Q: The target is a site-specific integrase from Anaerotignum, possibly just one domain of it: MNANCLNQKNIEIYLQYLKEQEKSTGTLEKYKRELYELLTFLSGKNESKEELISWKAKLEQKYCPAGVNGRLVAANGFFLFLADMICA

The starting minibinder is: MRRMLRELARRWDRVFDFFARPVRRRRRRDRGTDADDDTVDRILLRELDALLLETLDFIKEFA

Here is the predicted structure of the unmutated complex.
């Protein structure tokens, strides 16, 4: 059982997976920036619902609704990838 | 629990498709009005937030 699944190694595995799914270079760079932003926010903290709620609130103060939604899309895609990898 | 993972994936596909398409098509058709864009964004925020939290719960239960 992995205690911390949100790390740099798993982000890079996910980005390589997306590259193999033929996502554009621009899409990959955007997701990389956004996922590392999330990882930085969680650095030294528990991976918990409370921390994700705080992260979302911070995004809402910095970005327009479309920008917030885009970052939630990136996080959701990554989390679903992790869930699938763990169950395999 | 693979059934639950499939459900999460199906919800993700629906939310992602809704995110990618309805806003662009609506904006293109109703150029002078954006009255529903804020509503669509709020619905997406709630769905994406709920899905993210449920997926985290799934990861922690099986990790």
């Amino acid at each position: 059982m992995n205690a911390n699944c949100l790390n740099q190694k798993n982000i890079e595995i996910y980005l390589q997976y997306l590259k193999e799914q033929e996502k554009s270079t621009g899409t990959l760079e955007k997701y990389k920036r956004e996922l590392y932003e999330l990882l930085t926010f969680l650095s030294g903290k528990n991976e918990s619902k409370e921390e994700l709620i705080s992260w979302k609130a911070k995004l809402e103060q910095k970005y327009c609704p479309a920008g917030v939604n885009g970052r939630l899309v990136a996080a959701n895609g990554f989390f679903l990838f992790l869930a699938d990898m763990i169950c395999a | 629990m693979r059934r639950m993972l499939r459900e999460l994936a199906r919800r993700w596909d629906r939310v992602f498709d809704f995110f990618a398409r309805p806003v662009r098509r609506r904006r293109r058709r109703d150029r002078g009005t954006d009255a529903d864009d804020d509503t669509v964004d709020r619905i997406l925020l709630r769905e994406l937030d709920a899905l993210l939290l449920e997926t985290l719960d799934f990861i922690k239960e099986f990790a």

A: All structures and binding effects here are computed from modelled interfaces, not measured.

Q: In the first round, the binder gets glutamate in place of Leu48 and methionine in place of Leu56. Can it out-bind the starting design?

A: No, it is predicted to fall far short, with no reliable bound structure. Both leucines lie in the binder's second helix: Leu48 rests against target Asn69, Leu72 and Val73, and Leu56 against target Ser48, Leu52 and Phe79. Burying a charge at 48 is the likelier problem, though the mutations come together. The start remains the reference, the best design so far.

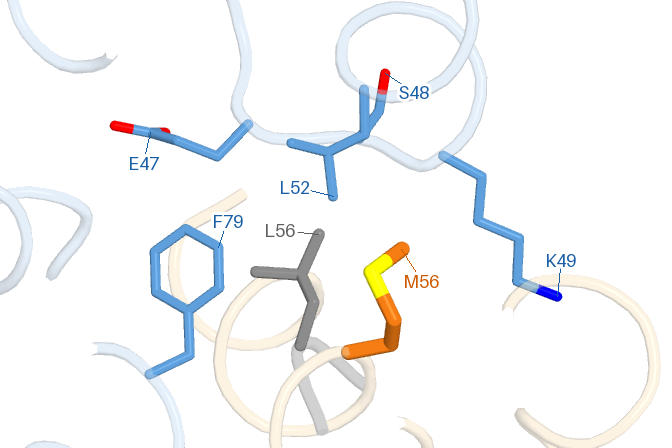
Methionine in place of Leu56 near target Ser48, Leu52 and Phe79, with the old side chain gray, the new one orange and target residues blue. The close-ups each come from a single predicted structure, whose polar contacts are dashed; some don't hold up in repeat predictions, and the text doesn't count them.

Q: What about isoleucine in place of Leu44 and alanine in place of Lys60? Worth it?

A: Not for binding; no change is expected. Ile44 leans on target Asn69, which leucine only grazes, while Ala60 gives up lysine's hydrogen bond to the backbone of target Glu47. That bond may be dispensable, or the effects may cancel. Neither is kept.

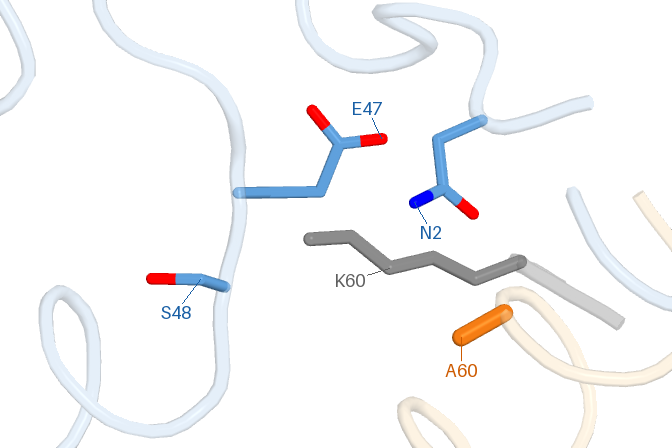
Alanine in place of Lys60, with target Glu47 and Ser48.

Q: Are isoleucine in place of Phe16 and phenylalanine in place of Leu56 predicted to strengthen or weaken binding?

A: Neither; predicted binding stays about the same. Ile16, in the first helix, preserves the contact with target Val73. The larger Phe56 additionally reaches target Glu47 and Lys49, but binder Lys60 loses its hydrogen bond. The reference stands.

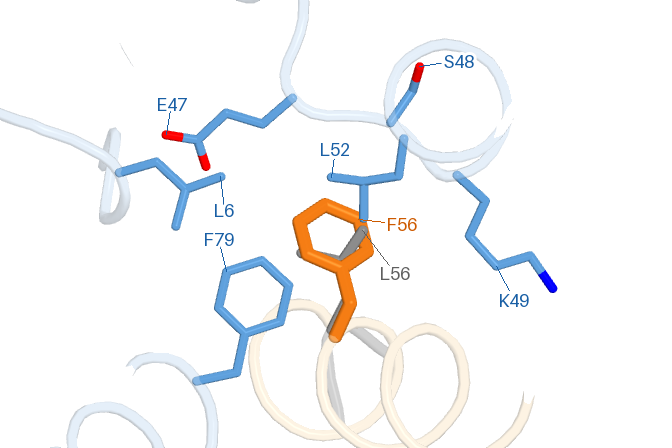
Phenylalanine in place of Leu56, among target Glu47, Lys49, Leu52 and Phe79.

Q: Up, down or flat: how do glycine in place of Trp12 and glutamate in place of Phe16 affect binding?

A: Down, by prediction, and the placement becomes uncertain. Trp12 spreads over target Val73, Asn76, Gly77 and Leu80, and Phe16 also covers Val73. Removing one ring and swapping the other for a charge probably strips away this hydrophobic cover. Both are dropped.

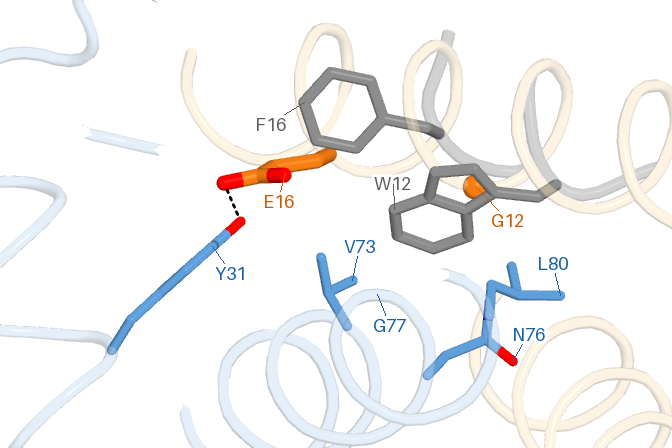
Glycine in place of Trp12 and glutamate in place of Phe16, facing target Val73, Gly77 and Leu80.

Q: How do tyrosines in place of Asp41 and Leu44 affect recognition of the target?

A: Predicted recognition suffers, and no dependable complex emerges. Asp41 sits against target Pro65 and has a backbone hydrogen bond with target Asn69, which Leu44 brushes. The bulky rings may crowd this spot, so the reference stays.

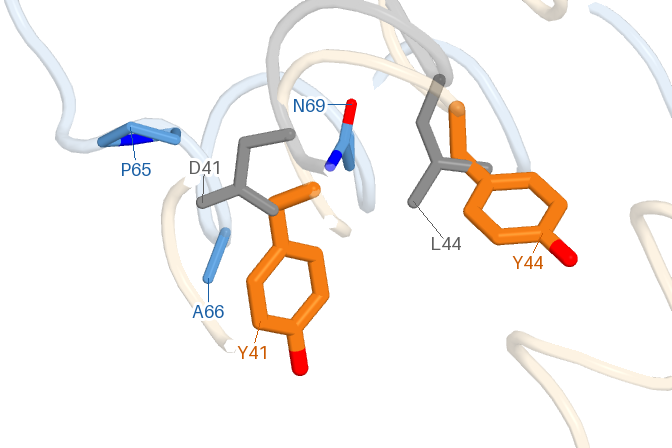
Tyrosines in place of Asp41 and Leu44, near target Pro65 and Asn69.

Q: With glycine in place of Leu45 and isoleucine in place of Phe62, can the binder beat the reference?

A: Yes, the prediction says it can. Gly45 gives up leucine's packing on target Val68 and Asn69, while Ile62 settles against target Ile86, which phenylalanine hardly reaches. Glycine usually destabilises helices, but here it may allow a closer approach, or the new hydrophobic contact may outweigh its cost. Both enter the reference.

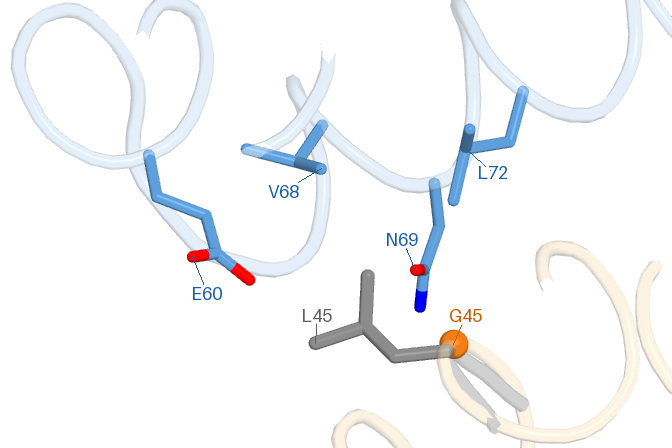
Glycine in place of Leu45, near target Val68, Asn69 and Leu72.

Q: Is it worth putting tyrosines in place of Leu8 and Asp41?

A: Probably not; binding is predicted to fall sharply, without a trustworthy arrangement. Leu8 only skims target Leu80, whereas Asp41 engages target Pro65 and Asn69. Tyr41 recurs in a setback, which casts suspicion on it without isolating it. Neither is kept.

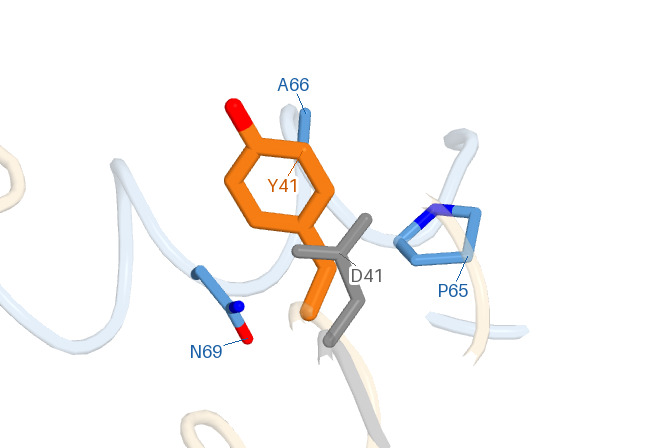
Tyrosine in place of Asp41, beside target Pro65, Ala66 and Asn69.

Q: Would histidine in place of Leu51 and asparagine in place of Lys60 strengthen or weaken binding?

A: They are predicted to weaken it. His51 keeps leucine's contact with target Asn76 and adds a hydrogen bond, while Asn60 loses the bond to target Glu47. Since losing Lys60 is tolerated in the alanine variant, histidine is the likelier cause: its new bond may not repay burying a polar ring. The reference holds.

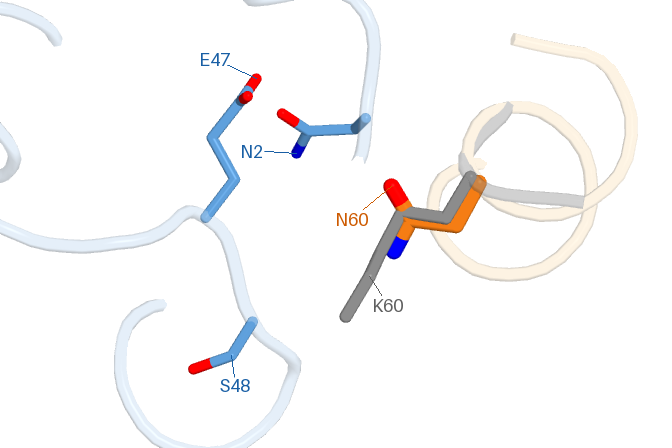
Asparagine in place of Lys60, with target Glu47 and Ser48.

Q: Methionine in place of Leu51, leucine in place of Phe58: up, down or flat?

A: Far down, in the prediction. Met51 scarcely reaches target Asn76, and Leu58 loses the ring's packing on target Ala83 and Cys87. Both remain hydrophobic, so shape and reach seem to matter. The pair is discarded.

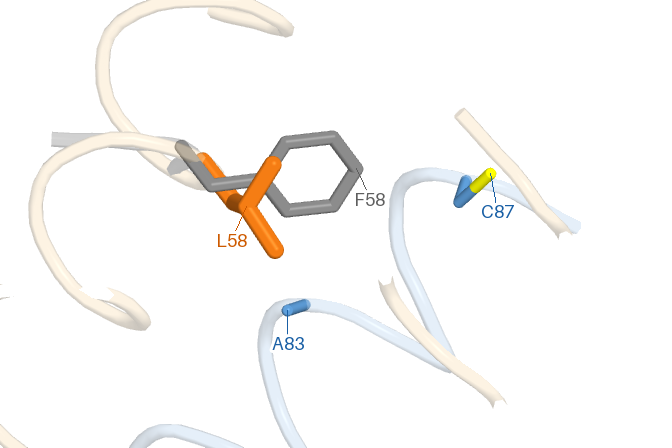
Leucine in place of Phe58, opposite target Ala83 and Cys87.

Q: What happens to recognition with tyrosine in place of Asp38 and isoleucine in place of Leu51?

A: It is expected to suffer. Tyr38 gains packing on target Pro65, but Ile51 largely loses target Asn76, and binder Trp12 slips off target Gly77. Leucine's shape may suit position 51 best, although every replacement has a companion mutation. The reference is unchanged.

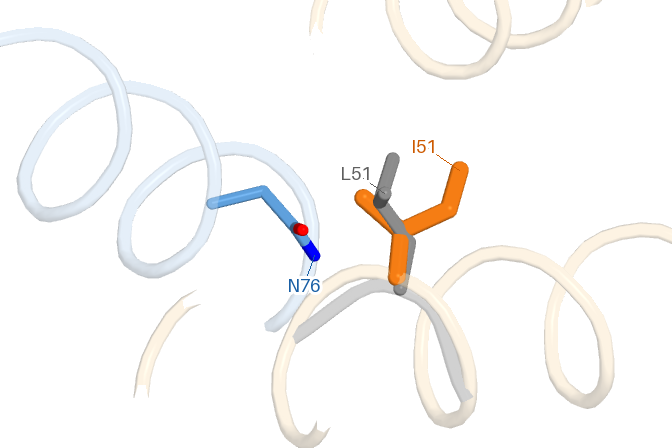
Isoleucine in place of Leu51, beside target Asn76.

Q: Can isoleucine in place of Thr55, with glutamine in place of Ala63, out-bind the reference?

A: Yes, it is predicted to. Thr55 touches target Phe79; isoleucine trades the hydroxyl for more hydrocarbon and reaches target Leu80 too, a natural match for this greasy surface. Gln63, at the chain's end, only brushes target Cys5 and Ile86. The credit cannot be divided, and both are carried forward.

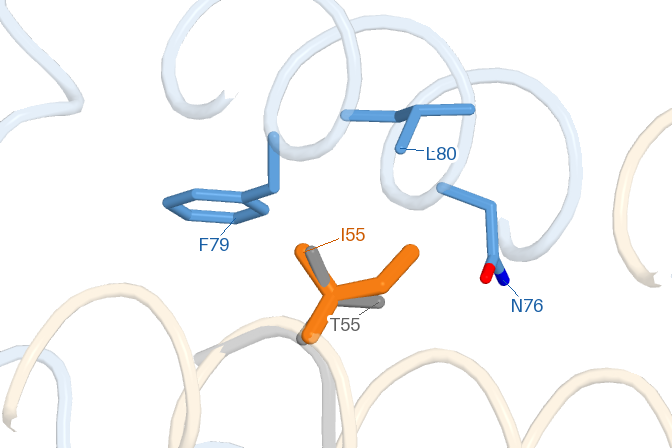
Isoleucine in place of Thr55, with target Phe79 and Leu80.

Q: Would glutamine in place of Ala9 and isoleucine in place of Leu56 be worthwhile?

A: Probably, yes; a gain in binding is predicted. The longer Gln9 lies against target Leu80, which alanine barely meets. Ile56 retains target Leu52 and Phe79, and binder Ile59 picks up target Cys5. Fuller packing plausibly explains it, and both join the reference.

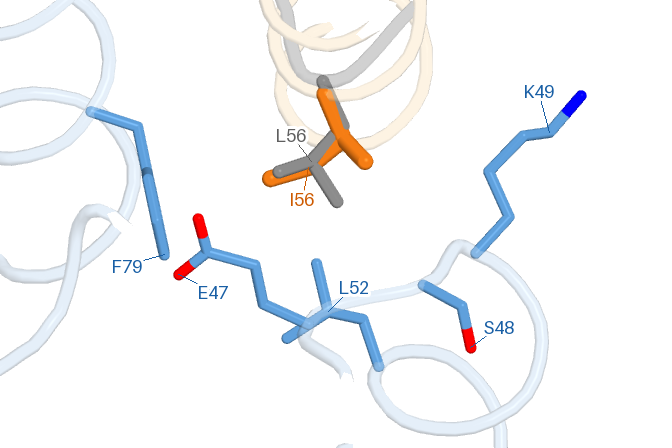
Isoleucine in place of Leu56, near target Leu52 and Phe79.

Q: Do tryptophan in place of Leu8 and valine in place of Ile55 strengthen or weaken binding?

A: They weaken predicted binding greatly. Trp8 now presses on target Leu80, and Val55 still touches target Phe79 and Leu80, but binder Ile59 and Ile62 lose target Cys5 and Cys87, respectively. The large ring may shift the helices, though the contacts hardly explain so steep a fall. Neither stays.

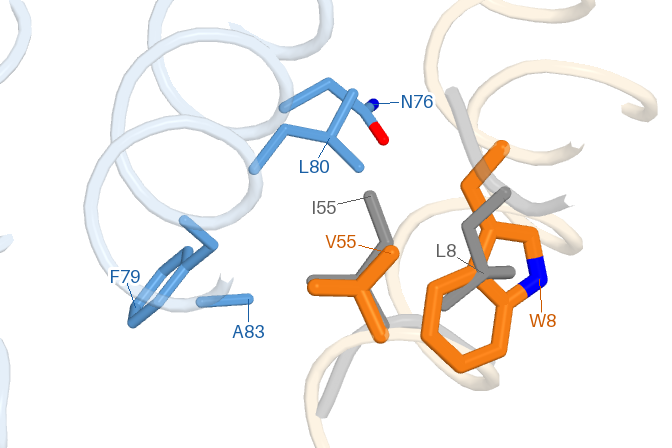
Valine in place of Ile55 and tryptophan in place of Leu8, around target Phe79, Leu80 and Ala83.

Q: Up, down or flat for phenylalanine in place of the binder's Leu52 and alanine in place of Phe58?

A: Steeply down, as modelled. Binder Leu52 nestles among the target's Leu52, Ala75, Asn76 and Phe79. Phenylalanine reaches target Trp55, Lys56 and Leu72 but abandons Ala75 and Asn76, backbone hydrogen bond included. Ala58 loses target Ala83 and Cys87. One side chain looks too large and the other too small, so the reference stays.

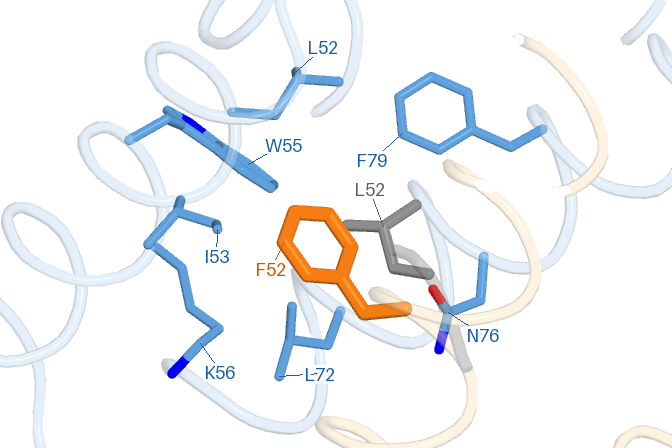
Phenylalanine in place of binder Leu52, among target Trp55, Lys56, Leu72 and Phe79.

Q: How does recognition respond to histidine in place of Phe19 and isoleucine in place of Leu44?

A: It looks essentially the same in the prediction. His19 keeps a ring on target Val73 and adds target Asn69, which Ile44, like leucine, only skims. Neither is adopted.

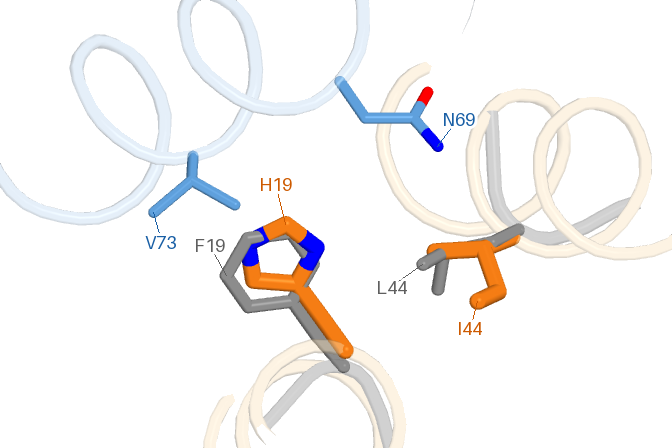
Histidine in place of Phe19 and isoleucine in place of Leu44, by target Asn69 and Val73.

Q: Can histidine in place of Phe19 beat the reference alongside arginine in place of Asp38?

A: No, a tie is predicted. His19 again meets target Val73, suggesting that a more polar ring serves here. Arg38 makes no lasting contact, where aspartate grazes target Pro65. The reference remains.

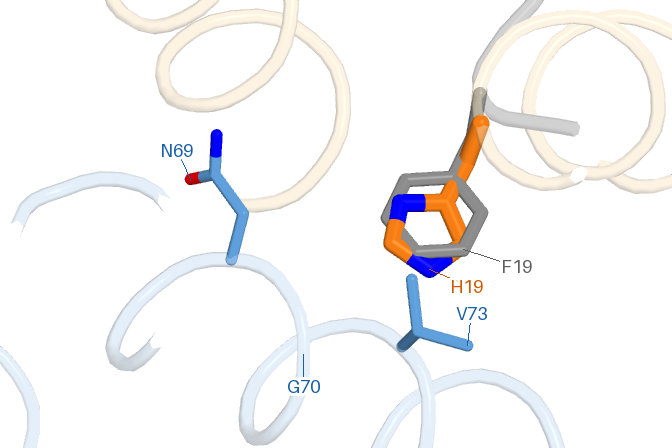
Histidine in place of Phe19, near target Asn69, Gly70 and Val73.

Q: Valine in place of Leu48 and phenylalanine in place of Gln63: worth it?

A: Probably not; predicted binding plunges, and no convincing complex forms. Gln63 is peripheral, whereas Leu48 spans target Asn69, Leu72 and Val73, with a backbone hydrogen bond to target Asn76. Valine may be too short; taken with the glutamate variant, this suggests a need for both length and hydrophobicity. Both are rejected.

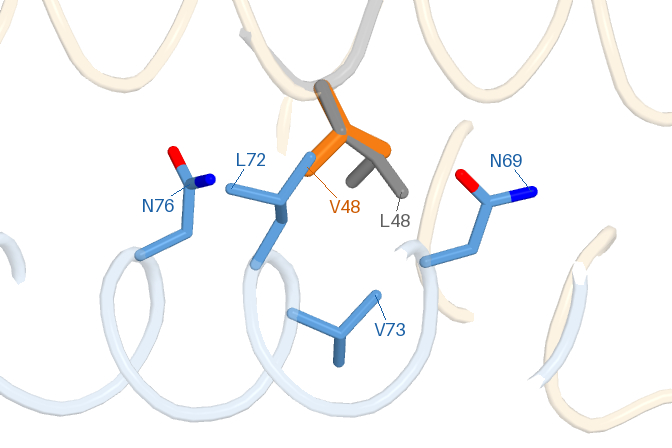
Valine in place of Leu48, facing target Asn69, Leu72, Val73 and Asn76.

Q: Would leucine in place of Val15 and alanine in place of Asp17 strengthen or weaken binding?

A: They are predicted to strengthen it. Neither position steadily touches the target before or after, and binder Asp49 even loses a salt bridge to target Lys56, so contacts do not explain the gain. Both new residues favor helices and may steady the first helix. They are kept.

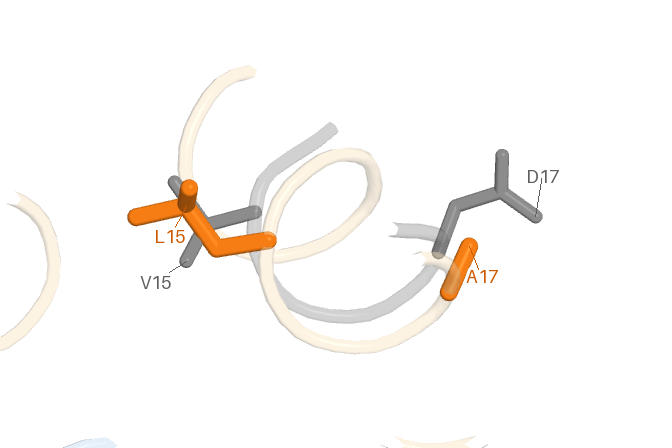
Leucine in place of Val15 and alanine in place of Asp17, with no target residue close enough to show.

Q: Which design comes out best overall?

A: This last one, predicted to bind far better than the start, with a confidently modelled interface. It carries Gln9, Leu15, Ala17, Gly45, Ile55, Ile56, Ile62 and Gln63.

Its sequence is: MRRMLRELQRRWDRLFAFFARPVRRRRRRDRGTDADDDTVDRILGRELDALLLEIIDFIKEIQ

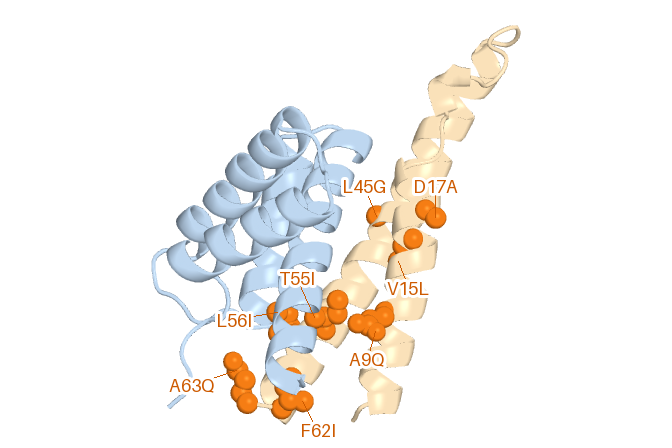
The final complex, with the target pale blue, the binder pale orange and side chains that differ from the start as orange spheres.

Q: What does this target want from a binder?

A: The predictions favor a closely fitted hydrophobic face, though paired mutations leave individual roles inferred. On the binder's second helix, they favor leucines at 48, 51 and 52 around target Leu72, Val73 and Asn76, isoleucines at 55 and 56 on target Phe79, Phe58 over target Ala83 and Cys87, and Ile62 on target Ile86. On the first, they favor Trp12 and a hydrophobic residue at 16 covering target Val73, with Gln9 reaching target Leu80. Positions 19 and 60 appear more forgiving, and 45 can do without a side chain.

They disfavor charge at 16 or 48, smaller side chains at 12, 48 or 58, replacing Leu51, and bulky rings at 8, 41 or 52.